Redesigning a nanobody against an abasic site processing protein

The target was the abasic site processing protein from Chitinophagaceae, possibly a single domain of it: MCYQISFNESLDAIYESLPELDPEEGLDIDLEPMVFESGFTFPKHPILVKEEKEIKVKVFHWGMIAEYMKAVTIDGADKKALDNQRRKLLLTRAERVIEDHHSVWYGKRQKRVLIPATGFFEYREVAGFKNKIPYYIHLKDRPLFFLPGLYNYSHIPNKDGELIGTFSLIIRAANSVMRQIHNSGDHPFRMPLMLTKELEQKWLQPNLSDEAIQSILDFEMPSNELDYWPVKSLYRADPFDKELIKPFVYEGLEAQVE

The starting nanobody, numbered sequentially rather than by an antibody scheme, was: QVQLQESGGGLVQAGGSLRLSCAASGQTLSNLVIGWFRQAPGKEREFVALIHGSSGSTYYADSVQGRFTISRDNAETTVYLQMNSLKPEDTAVYYCAALLLSKDGSTRRYAYWGQGTQVTVSS

This is the structural model for those sequences.
């Protein structure tokens, strides 16, 4: 399941790709983007959100904190119990957002974000290899793209009294390429919901109908829009090391799946 | 617009108690999150406690948990900080601050601050 993303660009790239943003509003963002970012550490990440009719860049934390969750503070004595609940809200299954009215996702369907990324990682099980092969996956002609998610501001403060922004990344059924790459584990055949530029802009429009949201959630990025290759082991790697996204040759591996 | 005024500070002996008040005007408390913060000389401002005006839910920093209680009045215009078992380390200027809640969930930051009230705990 898609817990690992890459943002291998400067924050300036976000402002260059979206001329409606005010780059002076981003001057106080002190965040070094990660080449390899795991959601299991609940990392800070830049996000786009529409507030008061303006699109803003903010720093949110991956791993949603929902209203049913309880803790003294985010970093307090009951941190382990809170973190176990947050791990369940790292990913939003697209199929549950509209159709499951009892899910936390239905209640959050109007709280939409875009998550800037340059690619993501997934693991392929291949006959003859003892360990799964990590792959880097990205869009062929768009070095920077925006993954849709849902957000919530925490009702539980951190140690500084802040009610932090939190988000969940939307995942969907895999296309043909991703079905062959994400081919094993407990919940295989999944991919991030990847959108066209037009649908990225639509995702941030306020007050979308359930039908409009469902239409975006149903979009399948064609497999021929994806570029992908095996990478070296990500185990205990430096998350800022740009070598982590470079092609790596595994002897005897047919690296292309289509 | 929200205006906040603290009161109730003073000098107290260690082990004693003090109650601070934060009077809010311009909005009902149900639209606000009210926090208490404190700043000792030469130190950074630190979080003490907050109350959600809508639900009444309360949260505390580890350093004051079990000793301080945040509450609100029935008229929903005043927030209190009851401080028990006071220590010299609690000596600081205490500020109340407010967040304005909105339907789209855009909580920005504590945008409204009082002028502060001094609390001094003698050993």
């Amino acid at each position: 399941m898609c817990y690992q993303i890459s943002f291998n660009e400067s924050l300036d790239a976000i402002y260059e790709s979206l001329p409606e943003l005010d780059p002076e509003e981003g001057l106080d963002i002190d965040l070094e983007p990660m080449v390899f970012e795991s959601g299991f550490t609940f990392p800070k990440h830049p996000i786009l959100v529409k507030e008061e009719k303006e699109i803003k860049v903010k720093v949110f934390h991956w791993g949603m904190i929902a209203e049913y969750m309880k803790a003294v503070t985010i970093d307090g004595a009951d941190k382990k119990a809170l973190d176990n609940q947050r791990r369940k809200l790292l990913l939003t299954r697209a199929e549950r957002v509209i159709e499951d009215h009892h899910s936390v996702w239905y209640g959050k369907r109007q709280k939409r974000v875009l998550i800037p990324a340059t690619g993501f990682f997934e693991y392929r099980e291949v006959a003859g290899f003892k360990n799964k092969i990590p792959y880097y996956i990205h869009l062929k002609d768009r070095p920077l793209f925006f993954l849709p998610g849902l957000y919530n501001y925490s009702h539980i403060p951190n140690k500084d009294g802040e009610l932090i922004g939190t988000f969940s990344l939307i995942i969907r059924a895999a296309n043909s390429v991703m079905r062959q790459i994400h081919n094993s584990g407990d919940h295989p055949f999944r991919m991030p919901l990847m959108l066209t530029k037009e649908l990225e802009q639509k995702w941030l429009q306020p007050n979308l109908s359930d039908e409009a949201i469902q239409s975006i959630l149903d979009f399948e990025m064609p497999s021929n829009e994806l570029d992908y290759w095996p990478v070296k082991s990500l185990y205990r790697a430096d998350p800022f090391d740009k070598e982590l996204i470079k092609p790596f040759v595994y002897e005897g591996l047919e690296a292309q799946v289509e | 617009q929200v205006q906040l005024q603290e009161s109730g500070g003073g000098l107290v002996q260690a082990g004693g108690s003090l109650r601070l008040s934060c009077a809010a005007s311009g909005q009902t408390l149900s639209n606000l999150v009210i926090g208490w913060f404190r700043q000792a000389p030469g130190k950074e401002r630190e979080f003490v406690a907050l109350i959600h005006g809508s639900s009444g839910s309360t949260y505390y920093a580890d350093s004051v948990q079990g000793r301080f209680t945040i509450s609100r009045d029935n008229a929903e215009t005043t927030v209190y900080l009851q401080m028990n078992s006071l220590k010299p380390e609690d000596t600081a200027v205490y500020y109340c601050a407010a967040l304005l809640l909105s339907k789209d969930g855009s909580t920005r930051r504590y945008a409204y601050w009082g002028q502060g009230t001094q609390v001094t705990v003698s050993s």

All structures and binding changes described here were computed, not measured.

The first round changed arginine 108 to leucine in the binder's CDR3, and predicted affinity fell as a result. Arg108 had made no consistent contact, whereas the leucine rested against the target's Tyr153. That added hydrophobic contact did not explain the loss, and the starting design remained the running best.

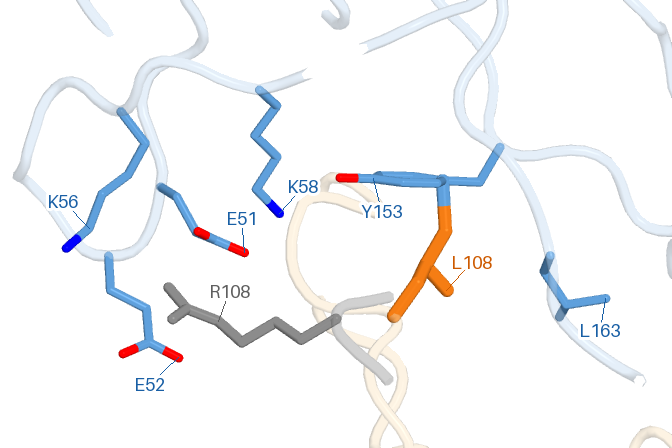
Arginine 108 to leucine, with the old side chain gray, the new one orange, and target residues including Tyr153 and Leu163 blue. These views use one predicted model apiece and draw its polar contacts as dashes; the description keeps to bonds found in a majority of the models.

Round two combined histidine 52 to threonine in CDR2 with tyrosine 110 to leucine in CDR3, a pair expected to weaken the complex greatly. His52 had lain against the target's His155 and hydrogen-bonded to its backbone, while Tyr110 had bonded to the backbone of target Gly161. The variant could not be placed reliably. Losing those bonds may have mattered, but neither replacement could be blamed alone.

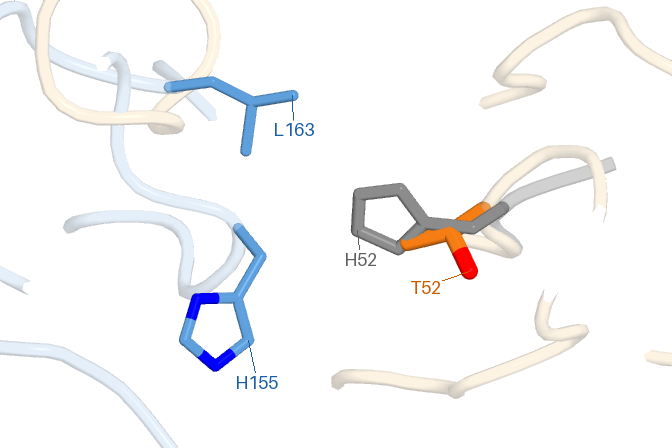
Histidine 52 to threonine, overlaid on the earlier pose, with target His155 and Leu163.

In round three, the binder with arginine 108 to tyrosine and tyrosine 110 to tryptophan was predicted to grip far less tightly. Yet Tyr108 met the target's Tyr153 and Leu163, bonding backbone to backbone with the latter, and Trp110 kept the bond to Gly161. Further contacts appeared elsewhere, although framework Phe47 lost touch with target Asp160. The richer-looking interface gave no clear reason for the result.

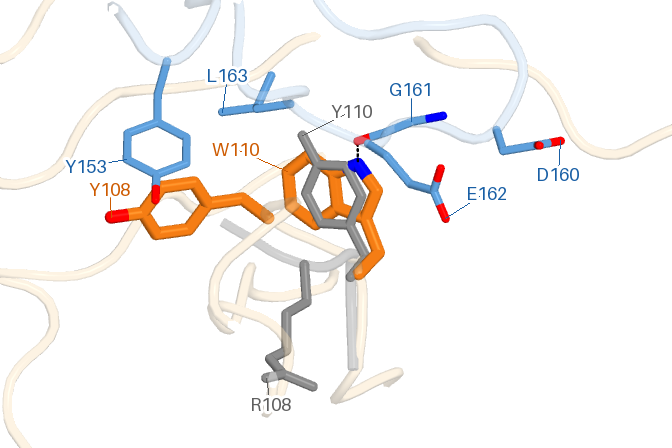
Arginine 108 to tyrosine and tyrosine 110 to tryptophan near target Tyr153, Gly161 and Leu163, with the old binder overlaid on the new pose.

Round four, glycine 105 to arginine in CDR3, cost predicted affinity. The glycine had grazed the target's Tyr151 and Tyr153, and the arginine grazed only Tyr153. Perhaps the loop needed glycine's flexibility, or a positive charge sat poorly near target Lys111 and Arg112.

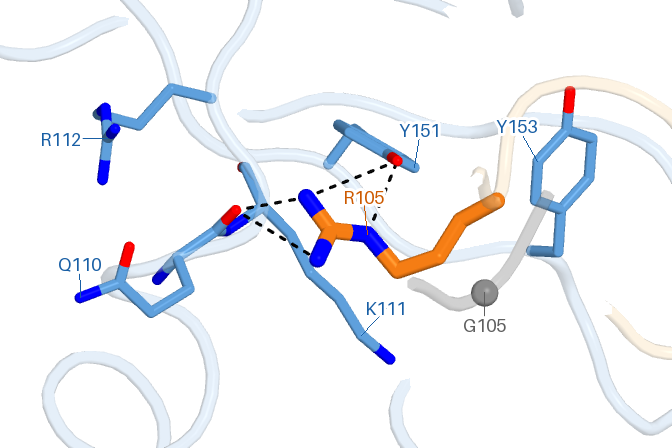
Glycine 105 to arginine, with target Lys111, Arg112, Tyr151 and Tyr153.

Histidine 52 to phenylalanine, in round five, was expected to weaken the complex severely. The new ring still lay against the target's His155 and also reached Leu163, but it had no polar atom to bond with the His155 backbone. Because this replacement came alone, it suggested that the hydrogen bond was worth more than extra nonpolar contact.

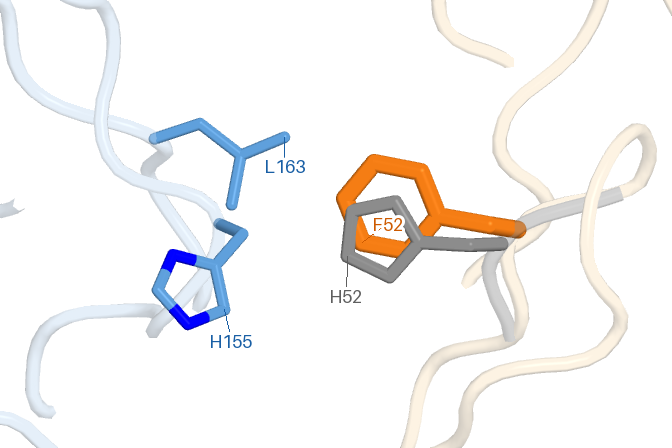
Histidine 52 to phenylalanine, with target His155 and Leu163.

Round six paired leucine 50 to tyrosine in CDR2 with arginine 108 to tyrosine, and the modelled grip was much looser. Leu50 had sat against the target's Pro157, a natural match of two nonpolar side chains. No dependable arrangement emerged for the variant, so crowding by the larger ring at 50 was only a possibility.

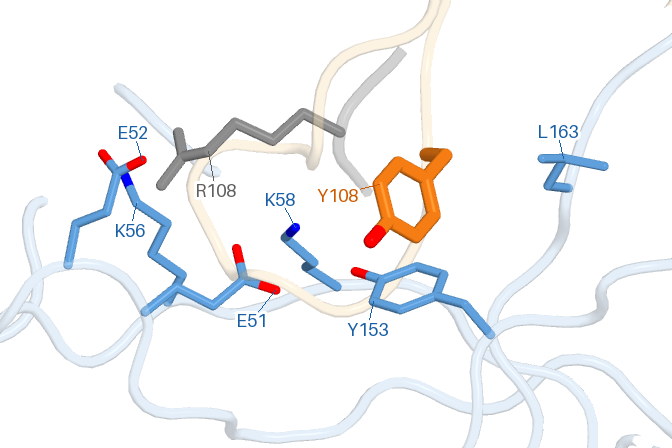
Arginine 108 to tyrosine, overlaid on the earlier pose, with target residues including Tyr153 and Leu163.

With leucine 50 to lysine and glycine 105 to tyrosine, in round seven, predicted affinity dropped sharply. The binder's position on the target became uncertain. A charge beside target Pro157 could have been costly, as could a bulky ring where glycine had only brushed the surface.

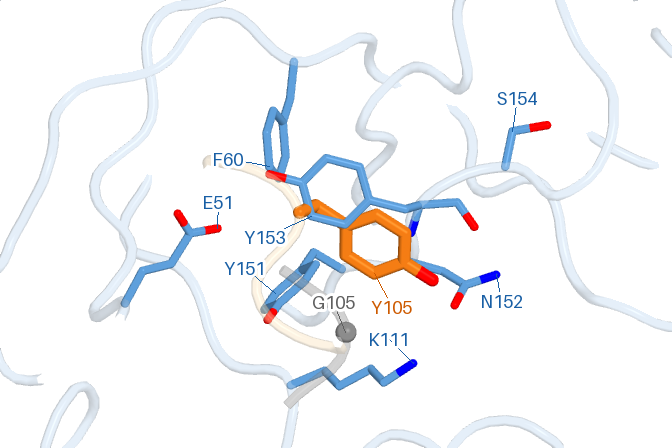
Glycine 105 to tyrosine, overlaid on the earlier pose, with target residues including Tyr151 and Tyr153.

Round eight brought histidine 52 to tyrosine and, in CDR3, threonine 107 to arginine, and the complex was expected to be far weaker. Thr107 had only skimmed the target's Leu163, and the variant's contacts were too uncertain to read. The result fitted a need for histidine's particular geometry at the His155 backbone, though the arginine may have contributed.

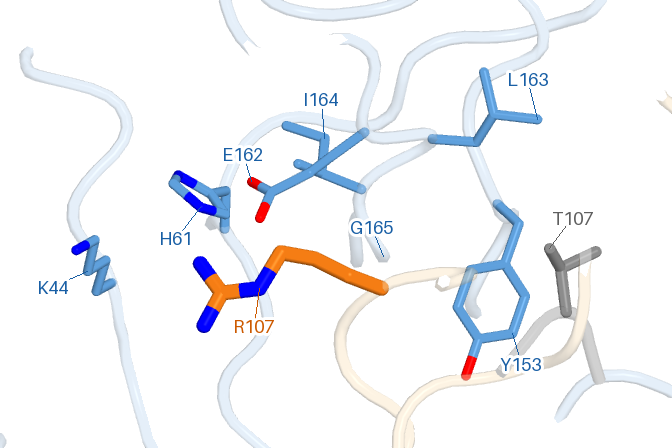
Threonine 107 to arginine, overlaid on the earlier pose, with target residues including Glu162, Leu163 and Ile164.

In round nine, the leucine 99 to tyrosine form was predicted to hold the target much less tightly. This CDR3 leucine had nestled against the target's Leu163, and with tyrosine there was no convincing fit. The spot probably could not accommodate a larger, more polar side chain. The starting design was still the running best.

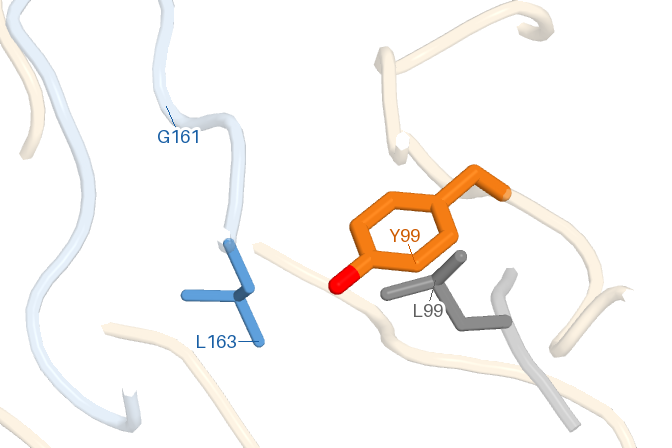
Leucine 99 to tyrosine, with target Gly161 and Leu163.

Round ten changed threonine 58 to alanine in CDR2 and arginine 109 to threonine in CDR3, and predicted affinity rose. Neither position touched the target consistently before or after, so their contacts did not explain the gain, and neither could take sole credit. An indirect effect on CDR3 was plausible, since neighbouring Arg108 now lay against target Tyr153 and Leu163. Both replacements were carried forward in the new running best.

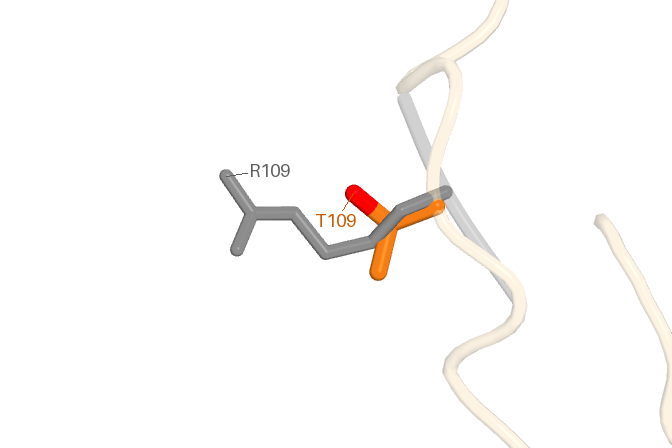
Arginine 109 to threonine, with no target residue close enough to draw.

Round eleven tried arginine 108 to leucine on this new background, and it was expected to weaken the complex. Leucine kept the arginine's contacts with the target's Tyr153 and Leu163 and added a main-chain hydrogen bond to Leu163. As in round one, the contacts did not account for the loss. Arginine's length or charge may have helped in some less direct way.

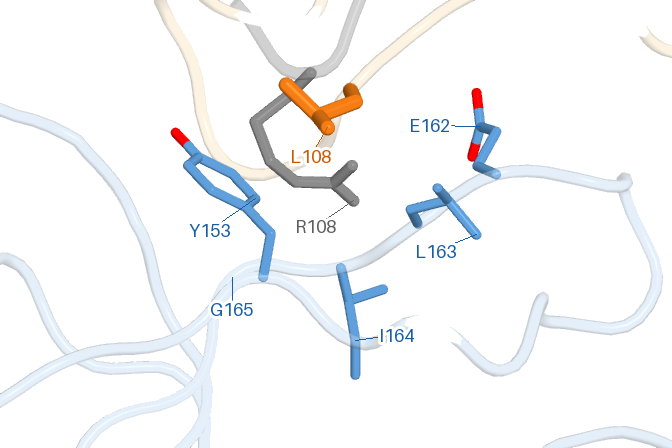
Arginine 108 to leucine, with target Tyr153 and Glu162 through Gly165.

In round twelve, the binder with tyrosine 59 to asparagine in CDR2 had a far looser predicted grip. The tyrosine had spread across the target's His155, Ile156 and Pro157. Asparagine retained only Pro157 and bonded to the backbone of target Ala71, apparently a poor exchange for the broad aromatic surface.

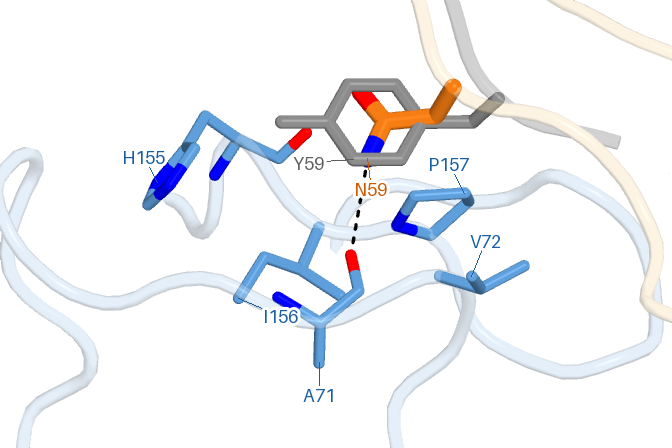
Tyrosine 59 to asparagine, with target Ala71, Val72, His155, Ile156 and Pro157.

Round thirteen combined serine 57 to lysine in CDR2 with aspartate 104 to isoleucine in CDR3, and predicted affinity was essentially neither gained nor lost. Ser57 had lacked a stable contact, and lysine merely brushed the target's Glu67 and His155. Asp104 had bonded to the backbone of target Glu52 and, through its own backbone, to Tyr151. Isoleucine instead leaned on target Val49 and Glu51, its backbone bonding to Glu51 and Lys58. The trade may simply have been even, and neither replacement was kept.

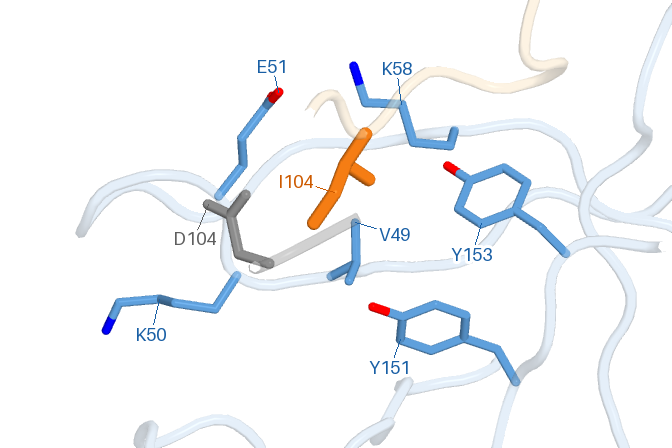
Aspartate 104 to isoleucine near target Val49, Glu51 and Lys58, with the old binder overlaid on the new pose.

Tyrosine 59 to asparagine with arginine 108 to valine, in round fourteen, was expected to weaken the complex greatly. The old side chains had covered the target's His155 to Pro157 and its Tyr153 and Leu163, respectively, and the variant gave no trustworthy structure of the complex. Since Asn59 alone had already done badly, valine's share could not be judged.

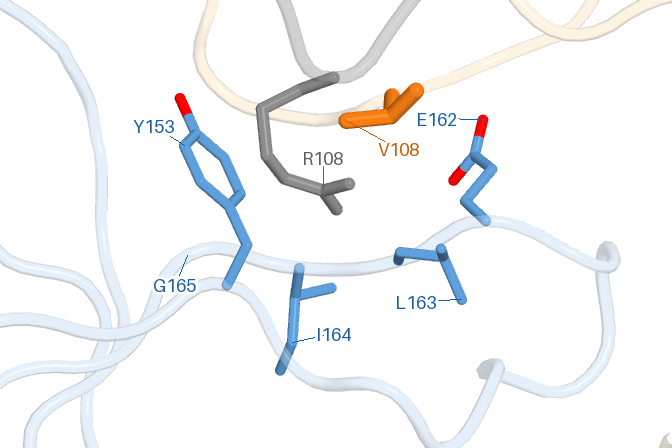
Arginine 108 to valine, with target Tyr153 and Glu162 through Gly165.

In round fifteen, the serine 106 to valine form was predicted to grip about as tightly as the running best. This CDR3 serine had made glancing contact with the target's Glu51, Lys58 and Tyr153, and valine did the same with Glu51 and Tyr153. So light a touch probably offered a hydrophobic side chain little to gain, and serine stayed.

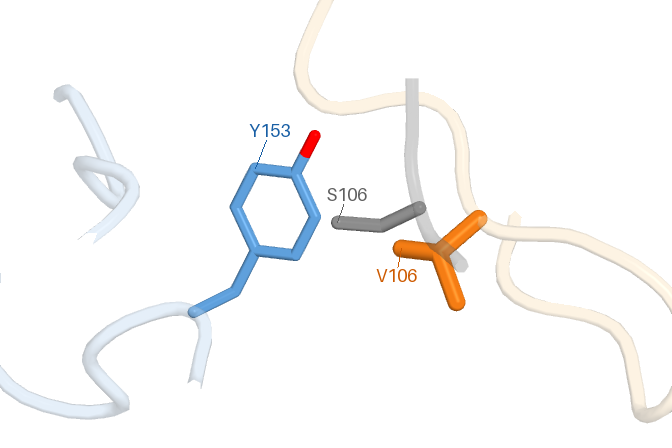
Serine 106 to valine, with target Tyr153.

Round sixteen changed aspartate 104 to serine, and predicted affinity increased as a result. The bonds to the target's Glu52 and Tyr151 gave way to contact with Tyr153 and a bond from the serine's backbone to target Lys58. Shedding a negative charge near target glutamates might have helped, but isoleucine had also done that, and had also bonded to Lys58, with no net gain alongside Lys57. Serine's small size may therefore have let the loop settle better. The replacement was kept.

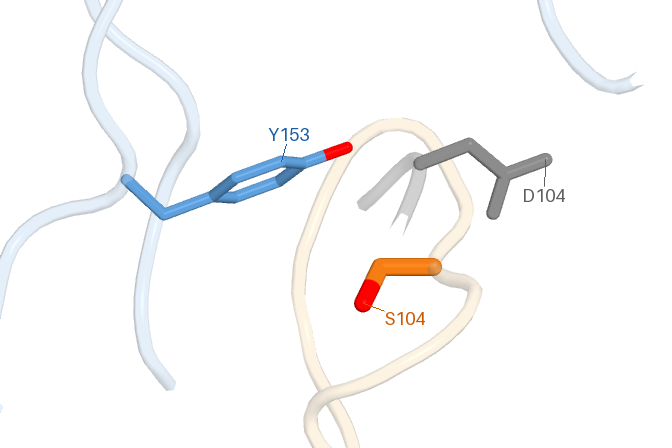
Aspartate 104 to serine near target Tyr153, with the old binder overlaid on the new pose.

The best design overall carried threonine 58 to alanine, aspartate 104 to serine and arginine 109 to threonine, and was predicted to bind far better than the start: QVQLQESGGGLVQAGGSLRLSCAASGQTLSNLVIGWFRQAPGKEREFVALIHGSSGSAYYADSVQGRFTISRDNAETTVYLQMNSLKPEDTAVYYCAALLLSKSGSTRTYAYWGQGTQVTVSS

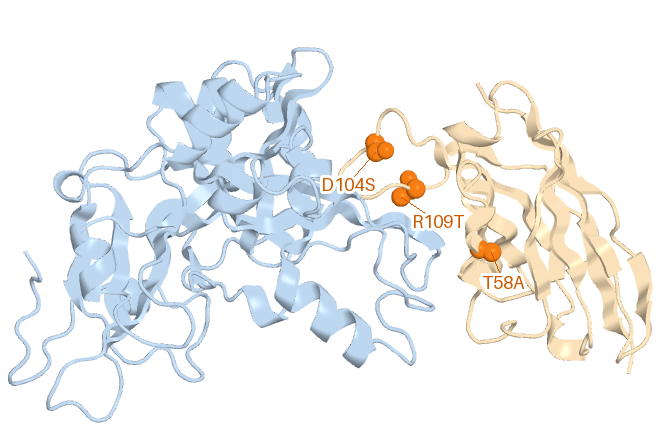
The final complex, with the target pale blue, the binder pale orange and the side chains that differ from the start as orange spheres.

The predictions favored a binder that covered the target's loop from His155 to Asp160 and the strands on either side. On the loop, that meant histidine at binder position 52 to bond with the His155 backbone, a broad aromatic Tyr59 across His155 to Pro157, and nonpolar Leu50 and Phe47 against Pro157, although Phe47 was never varied. Beside it, the aliphatic Leu99 met target Leu163, and Tyr110 bonded to the backbone of target Gly161.

Elsewhere in CDR3, they favored serine at 104, glycine at 105 and arginine at 108, with Thr109 supported only together with Ala58 in CDR2. In the final model this stretch relied heavily on its main chain: Ser104 bonded to target Lys58, Gly105 to Tyr153, Ser106 to Gly165 and Arg108 to Leu163, while Thr107 and Thr109 rested on target Glu162. The predictions argued against replacing His52, shrinking Tyr59, enlarging Leu99 or Gly105, or exchanging Arg108 for leucine, even where the new side chain appeared to make more contacts.